# Side-chain swaps in a nanobody against 2-aminomuconate deaminase

The starting design is a 126-residue nanobody that sits on a surface of 2-aminomuconate deaminase made up mostly of loops. All structures and outcomes here are computed predictions, untested by experiment.

Target: MSTKEHESKNGNPIILADRAPALAHYPHGRIVNGMIYVSGISSRRLDNTYEGVKDNGDGTFDLDIKAQTKAVIENIKVILESAGATLDNVVDMTIFLTNMKDYGAMNEVYNQYFEAATGPSRTCVGVLSLPSPKLLIEIKAIALAPK

Starting binder: EVQLLESGGGEVQPGGSLRLSCAASGFTVSYAILSWYRQAPGKQREWVSTITPSGSTAYAESVKGRFTISRDNAKNTLYLQMSSLRAEDTAVYYCAAELLYGDELPKEKGAPLDYWGQGTLVTVKP

Predicted structure:
């Protein structure tokens, strides 16, 4: 549900019933002052499974950085589209990796979504951890709201 | 030691109601992602509902409006209130918990992050 019914002093929330529910009190995104602030997004699904995570059945998991990167960008795209925007509206991205060894493979996927001249400004950093140890990547995006 | 124990299953007439309980030990339910799944005979296990630490909930389309997930932090227990039950709801119901980083240190490689109960059977009679 992404409607003006939940408007507050800091703008309008984007809350999607078909995307993974929040782990704390935050929406999938927030629209304010002509901008869309997308929350940090992972590959987690509505049913609490994770794209790019293969359960081996013995308590171990195989983690796939390329699959997770693709899923994160596609989840951001869905959030933006619910507000009438596209990935072309993205002006800034912050990419959090749990291991910088994945930088090259992540970029390989990322570069399929953005071009050098028109892509958003970007920061990529390594972090100690993300909210689930199944996650290799999380992305924070800021976009222009459609007029 | 993490354990999940379901109870509250049984036989019920169509249109009836049941409340399933999942008693948790070894972790605090409000720090985990908690879910209900179900598996009908001969079918794959399917997701039913999830409640997150913030209390946000999500439901499979087939149960939306009829089932309510909740938790009682004081009793460390997860619930599934089922109403308007139908024959297709007949299944073994499982609770599951995904432990997140928080007050717990990351487990050594091989330690489970996901825990499952043993299941409780719900039968909706014609």
């Amino acid at each position: 549900m992404s409607t003006k019914e939940h408007e507050s002093k800091n703008g309008n929330p984007i809350i999607l019933a078909d995307r993974a529910p929040a782990l704390a009190h935050y929406p999938h995104g927030r629209i304010v002052n002509g901008m869309i602030y997308v929350s940090g997004i992972s590959s987690r699904r509505l049913d609490n499974t994770y794209e790019g995570v293969k359960d081996n059945g013995d308590g171990t998991f195989d983690l796939d950085i390329k699959a997770q990167t693709k899923a994160v960008i596609e989840n951001i795209k869905v959030i933006l589209e619910s507000a009438g925007a596209t990935l072309d509206n993205v002006v800034d991205m912050t990419i959090f990796l749990t291991n910088m060894k994945d930088y090259g493979a992540m970029n390989e996927v990322y570069n399929q979504y953005f071009e050098a001249a028109t892509g958003p400004s970007r920061t990529c950093v390594g972090v100690l951890s993300l909210p689930s140890p199944k996650l290799l990547i999380e992305i924070k995006a800021i976009a222009l709201a459609p007029k | 030691e993490v354990q999940l124990l379901e109870s509250g299953g049984g036989e019920v007439q169509p249109g009836g109601s049941l409340r399933l309980s999942c008693a948790a030990s070894g972790f605090t339910v409000s720090y985990a992602i908690l879910s209900w799944y179900r598996q009908a005979p001969g079918k794959q296990r399917e997701w039913v509902s999830t409640i997150t630490p913030s209390g946000s909930t999500a439901y499979a389309e087939s149960v939306k409006g009829r089932f309510t997930i909740s938790r009682d932090n004081a009793k460390n227990t997860l619930y599934l209130q089922m109403s308007s039950l139908r024959a297709e709801d007949t299944a073994v119901y499982y609770c599951a918990a995904e432990l997140l980083y928080g007050d717990e240190l990351p487990k050594e490689k091989g330690a489970p992050l996901d825990y499952w109960g043993q299941g409780t059977l719900v039968t909706v009679k014609p």

Numbering is sequential along each chain and follows no antibody scheme. The binder's CDR2 lies along target residues P21 to H25, where binder S54 hydrogen bonds to the backbone. Framework residues Y37 and W47 meet the target around D47, and I33 of CDR1 touches target L23 and N48. CDR3 covers the target loop from S129 to K134, with binder E98 and D114 both forming salt bridges to K134.

Each step starts from the best design so far. Swapped residues belong to the binder, and the residues they contact belong to the target.

## 1. T52V + Y101W + P106L + E108K

T52 touches P21, A22 and L23 and hydrogen bonds to the A22 backbone, while Y101 lies along S129 to P133. P106 and E108 have no lasting contacts.

According to the prediction, these swaps make the binder better at holding the target, and all are carried forward. V52 keeps P21 and L23 but loses A22, W101 adds a hydrogen bond to the L130 backbone, and L106 reaches P133. K108 stays free. Binder S54 and L113 also gain contact with L23 and F61, respectively. Better coverage of nonpolar surface may explain the gain, though no swap is isolated.

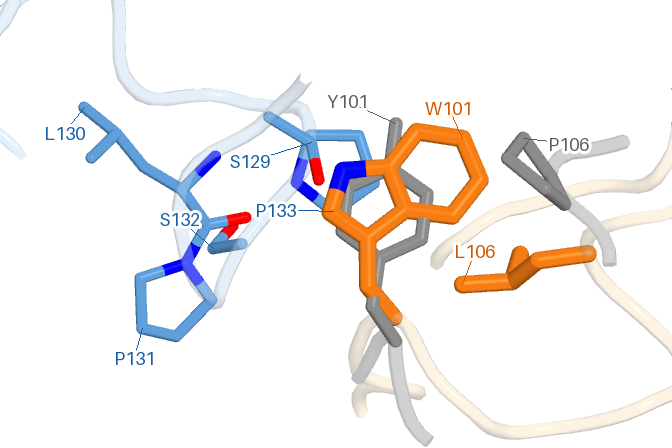
Y101W and P106L beside target S129 to P133, with old side chains gray, new ones orange and target residues blue. The close-ups each come from a single predicted structure, whose polar contacts are dashed; only those that persist from model to model count as bonds in the text.

## 2. Y31N + W101P + K108R + L113Y

W101 spans S129 to P133, and L113 rests against F61, P133 and K134. Y31 and K108 lie outside the interface.

When these swaps are modeled, the complex is about as stable as before, and they are not kept. P101 touches only P131, Y113 touches only P133, and N31 and R108 remain free. The thinner contacts do not explain the even result, but they suggest that a ring system as large as tryptophan's is dispensable at 101.

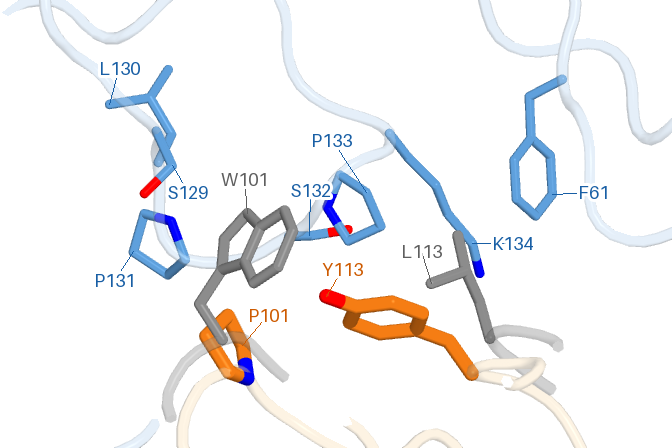
W101P and L113Y beside target F61 and S129 to K134.

## 3. V52Q + S54F + S56T + D114E

V52 contacts P21 and L23, S54 hydrogen bonds with A22, L23 and H25, and S56 grazes P21 and A22. D114 pairs with K134.

Against the target, this variant is predicted to perform far worse than the best design so far and is dropped. It cannot be placed reliably, so its contacts are unknown. Phenylalanine lacks the hydroxyl that S54 offers the target backbone, which is one plausible cause among several.

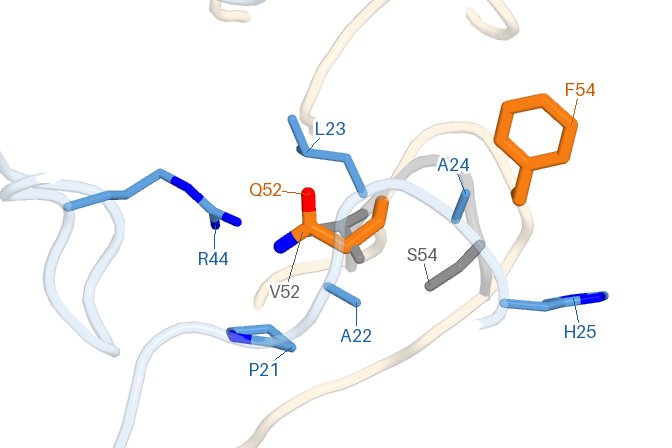
S54F and V52Q with target P21 to H25 and R44.

## 4. P53M + A58S + W101Y + P112G

P53 brushes L23, A58 sits against P21 and L46, and W101 covers S129 to P133. P112 has no regular partner.

For this variant, predicted binding deteriorates, and the swaps are discarded. M53 still brushes L23, S58 trades P21 for a hydrogen bond to the L46 backbone, and G112 skims G59, F61 and K134. Y101 lacks tryptophan's hydrogen bonds, binder E98 loses its bond to S132, and binder L106 leaves P133. A general loosening of CDR3 may be responsible.

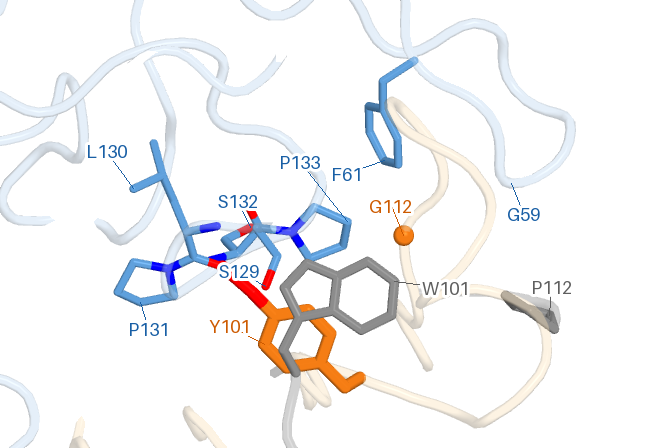
W101Y and P112G near target G59, F61 and S129 to P133.

## 5. S56G + L113N

S56 lightly touches P21 and A22, while L113 contacts F61, P133 and K134.

The variant is predicted to bind the target more strongly than the best design so far, and both swaps are kept. G56 grazes only P21, and N113 retains only P133, so added contact is not the explanation. Glycine may ease the CDR2 turn, or a polar side chain may suit the neighborhood of the charged K134.

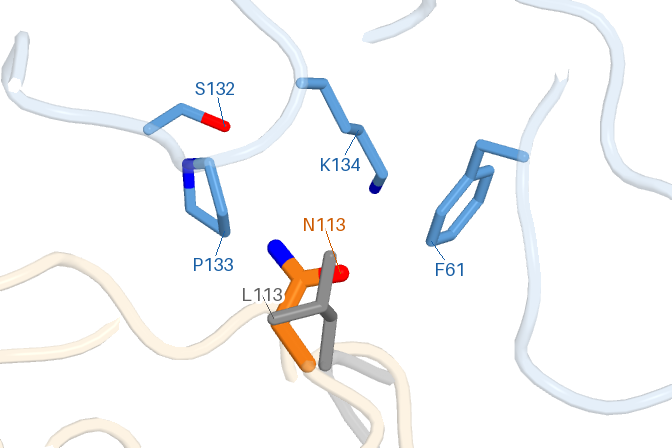
L113N beside target F61, S132, P133 and K134.

## 6. S54M + T57G + L100W + D114I

S54 bonds along A22 to H25, T57 skims P21, L100 rests on P131 and S132, and D114 pairs with K134 while lying near the like-charged D55.

According to the prediction, these swaps make the binder far worse at holding the target, and none is retained. No dependable arrangement of the complex emerges. Replacing both the serine hydroxyl and the aspartate charge with nonpolar groups is a likely cause, although the bulk of W100 could contribute.

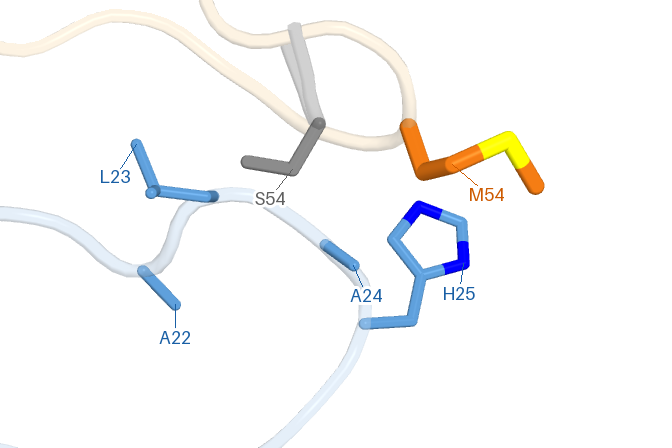
S54M with target A22 to H25.

## 7. W101Y + E104P + K109P + N113T

W101 lies along S129 to P133, and N113 touches P133. E104 and K109 make no persistent contact.

When this set is modeled, the complex is essentially unaffected, and the best design so far stands. Y101 loses the bond to L130 but keeps the backbone bond with P131, T113 still meets P133, and neither proline engages the target. Tyrosine seems an adequate substitute here, and threonine is small and polar like asparagine.

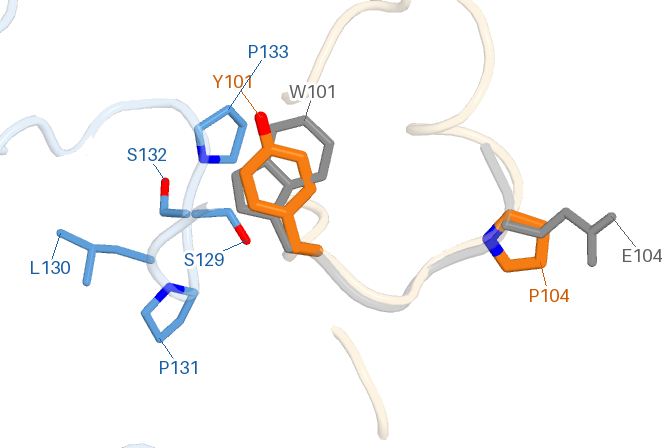
W101Y and E104P with target S129 to P133.

## 8. L99G + D114N

L99 has only glancing contact with P133. D114 forms its salt bridge with K134, close to D55.

In the prediction, this variant performs far worse against the target than the best design so far and is set aside. G99 has no lasting contact, N114 holds K134 through a neutral hydrogen bond, and binder E98 loses its bond to S132. The salt bridge may be worth more than relief from repulsion by D55, or glycine may leave the base of CDR3 too flexible.

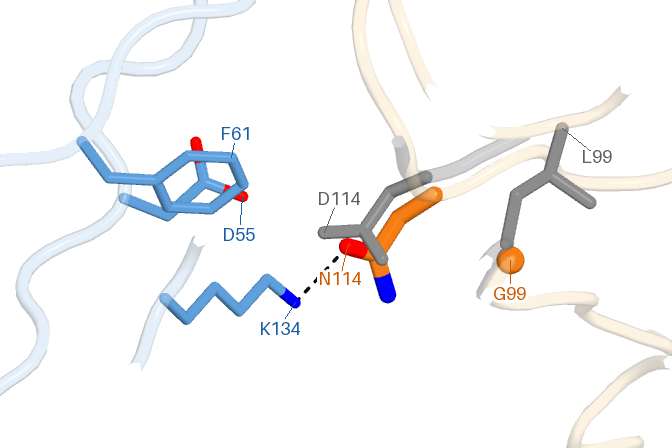
D114N and L99G near target D55, F61 and K134.

## 9. V29F + K107D

Neither V29 in CDR1 nor K107 in CDR3 touches the target consistently.

For this variant, binding is expected to improve, and both swaps are carried forward. F29 and D107 also stay off the target, so contacts do not account for the gain. An indirect effect on loop shape or overall charge is possible.

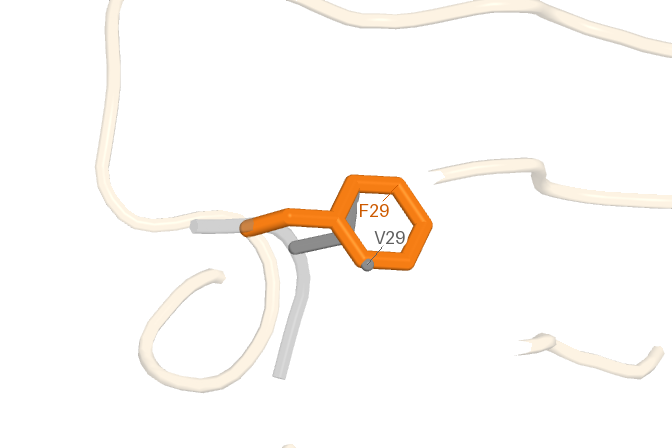
V29F, with no target residue near enough to be drawn.

## 10. T50H + E98M + P112Q + N113I

E98 hydrogen bonds to N48, Y50 and S132 and forms a salt bridge with K134. N113 touches P133 and now also hydrogen bonds to K134. T50 grazes D47 and N48, and P112 grazes G59.

The variant is computed to bind far less strongly than the best design so far and is dropped. Its position on the target is too uncertain to assign contacts. Methionine cannot reproduce the polar network of E98, which probably contributes, though the other swaps may share the blame.

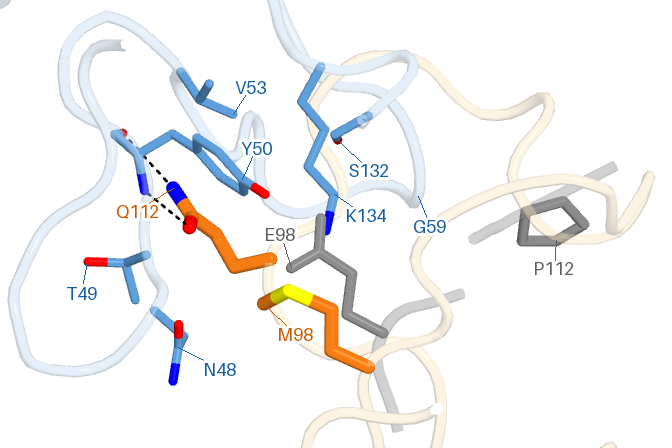
E98M and P112Q with target residues including N48, Y50, G59, S132 and K134.

## 11. W101Y + N113L

W101 covers S129 to P133 and bonds to the L130 backbone. N113 meets P133 and bonds to K134.

According to the prediction, restoring these starting residues makes the binder worse at holding the target, so W101 and N113 stay. Y101 covers the same stretch and L113 reaches F61, but the hydrogen bonds to L130 and K134 disappear. Binder E98 also loses S132, and binder L100 loses P131. Since tyrosine is tolerated alongside T113 in step 7, leucine at 113 is the likelier cause.

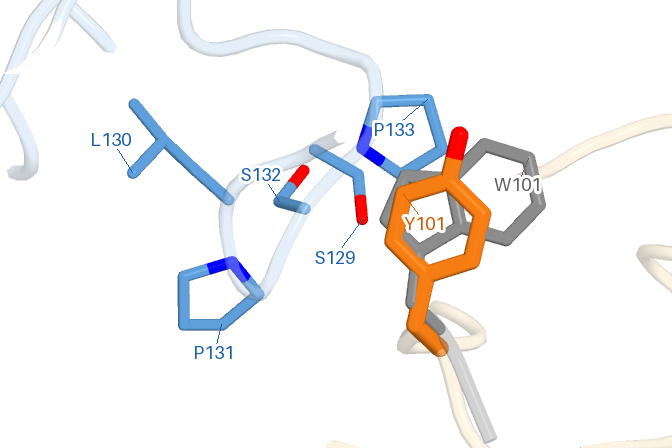
W101Y beside target S129 to P133.

## 12. G56P + A58Y

G56 just reaches P21, and A58 lies against P21 and L46.

When this pair is modeled, the complex is strongly destabilized, and neither swap is kept. P56 leaves the target, while Y58 keeps alanine's partners. Binder Y37 gains a bond to the D47 backbone and binder P112 settles on G59, but binder S54 loses its backbone bond with L23. A rigid proline or a bulky tyrosine plausibly shifts CDR2 out of alignment.

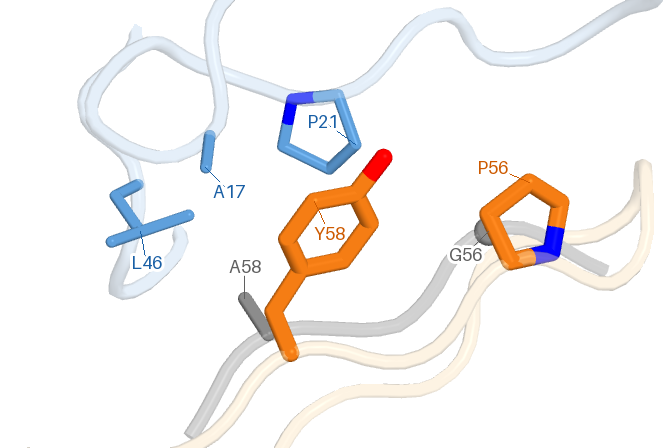
A58Y and G56P near target A17, P21 and L46.

## 13. V52I + W101Y + A111G + N113L

V52 touches P21 and L23, W101 spans S129 to P133, and N113 contacts P133 and K134. A111 has no stable partner.

Against the target, the modeled variant performs far worse than the best design so far and is discarded. Y101 and L113 behave much as in step 11, and G111 stays free. I52 adds contact with A22, yet binder S54 loses its backbone bond with L23. The larger drop than in step 11 suggests a cost from crowding at 52, flexibility at 111, or both.

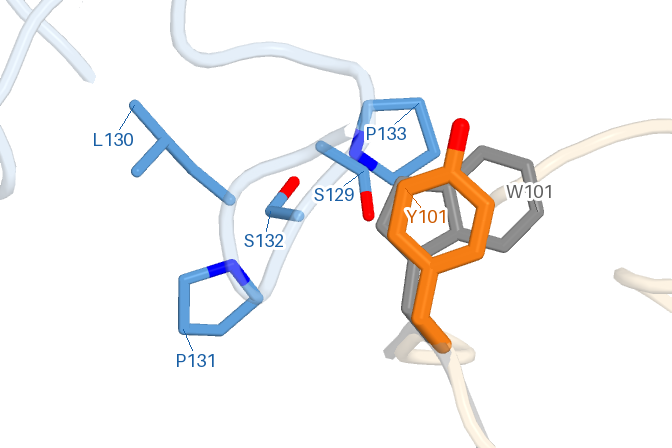
W101Y alongside target S129 to P133.

## 14. E98S + W101Y

E98 links N48, Y50, S132 and K134, while W101 lies over S129 to P133.

For this variant, computed binding deteriorates, and the swaps are not adopted. S98 keeps only the hydrogen bond to N48, Y101 loses the bond to L130, and binder L100 picks up L23. Given the tolerance for tyrosine in step 7, the likelier cause is that serine lacks glutamate's reach and charge.

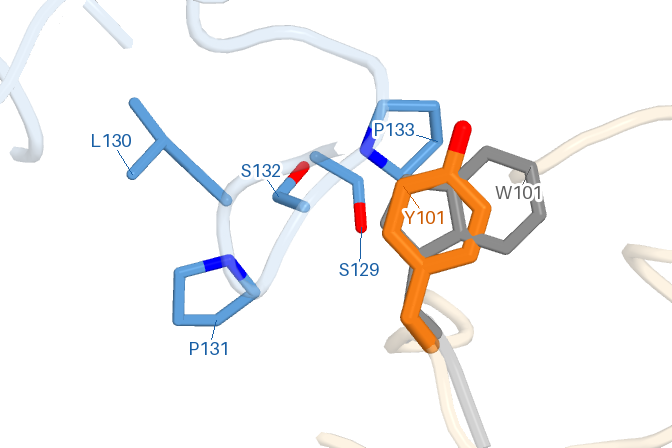
W101Y with the target loop from S129 to P133.

## 15. V52Y + S54I + W101R + P112E

V52 rests on P21 and L23, S54 bonds along A22 to H25, W101 covers S129 to P133, and P112 brushes G59.

The variant is predicted to bind much less strongly than the best design so far and is rejected. Y52 extends to N48 and hydrogen bonds to R44 and the L46 backbone. I54 touches L23 to H25 without any hydrogen bond, R101 keeps only P131 and P133, and E112 still brushes G59. Losing the serine's bonds may outweigh the new ones, and tyrosine's bulk may itself be unfavorable.

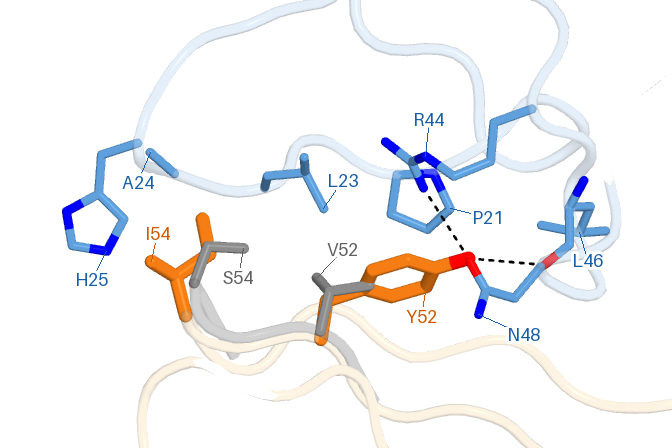
V52Y and S54I among target P21, L23, A24, H25, R44, L46 and N48.

## 16. I33H + V52W

I33 contacts L23 and N48, and V52 contacts P21 and L23.

According to the prediction, these swaps make the binder far worse at holding the target, and both are dropped. H33 and W52 keep the old partners and each hydrogen bonds to N48, which binder T50 also presses against. However, binder S54 loses its backbone bond with L23, and binder N113 loses its bond to K134. The larger rings may gain local contacts by displacing the surrounding interface.

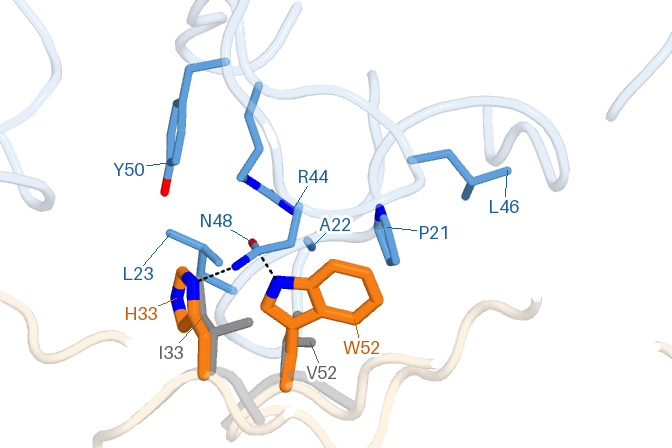
V52W and I33H near target residues including P21, L23 and N48.

## 17. V52Y + P53L + T57F + W101F

V52 sits against P21 and L23, P53 skims L23, T57 skims P21, and W101 runs along S129 to P133.

When these swaps are modeled, the complex is greatly destabilized, and the best design so far is unchanged. Y52 again reaches R44, L46 and N48, L53 and F57 remain marginal, and F101 loses L130 while keeping its backbone bond with P131. The contacts do not clearly explain so large a drop, though added bulk in CDR2 would fit the earlier steps.

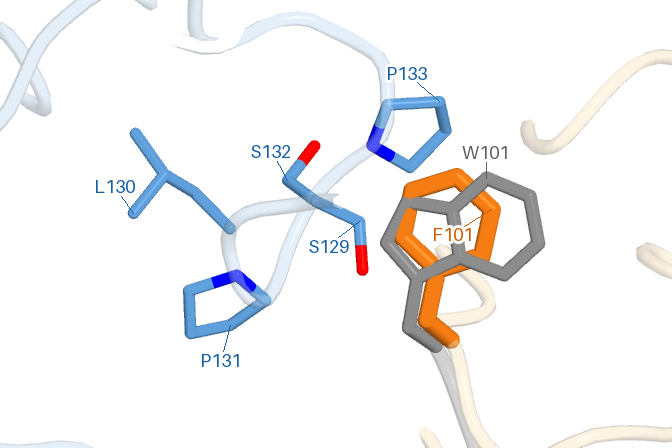
W101F beside target S129 to P133.

## The final design and what the target favors

The best design overall comes from step 9 and carries V29F + T52V + S56G + Y101W + P106L + K107D + E108K + L113N. It is predicted to bind far better than the starting design, and its interface is modeled with confidence.

Final binder: EVQLLESGGGEVQPGGSLRLSCAASGFTFSYAILSWYRQAPGKQREWVSTIVPSGGTAYAESVKGRFTISRDNAKNTLYLQMSSLRAEDTAVYYCAAELLWGDELLDKKGAPNDYWGQGTLVTVKP

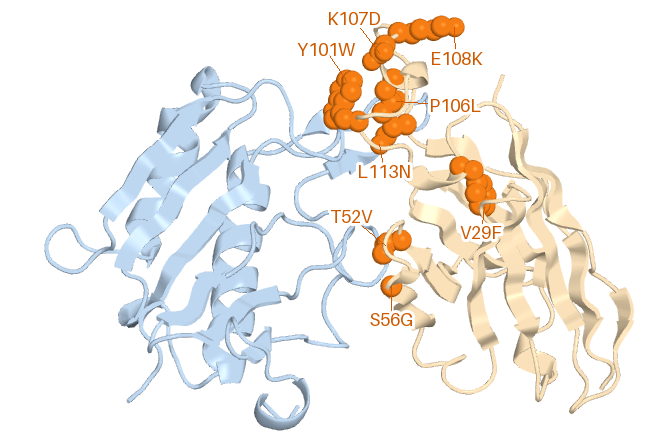
The final complex, with the target pale blue, the binder pale orange and side chains that differ from the start as orange spheres.

Against target P21 to H25, the predictions favor a compact CDR2: valine at 52, a hydrogen-bonding serine at 54, glycine at 56 and alanine at 58. Binder I33 and W47 supply neighboring nonpolar contact, although W47 is never varied.

In CDR3, they favor acidic residues at 98 and 114 facing target K134, with glutamate at 98 long enough to reach target N48, Y50 and S132 as well. Binder L100, W101 and L106 cover the target loop around P131 and P133, though 101 tolerates other residues in some combinations. A small polar residue appears preferable to leucine at 113.

The predictions argue against enlarging 52, making 54 hydrophobic, or removing the charge at 98 or 114, with the caveat that each of these is tested only alongside other swaps. They favor preserving the backbone pairing between binder S54 and target L23 over adding contacts with larger side chains.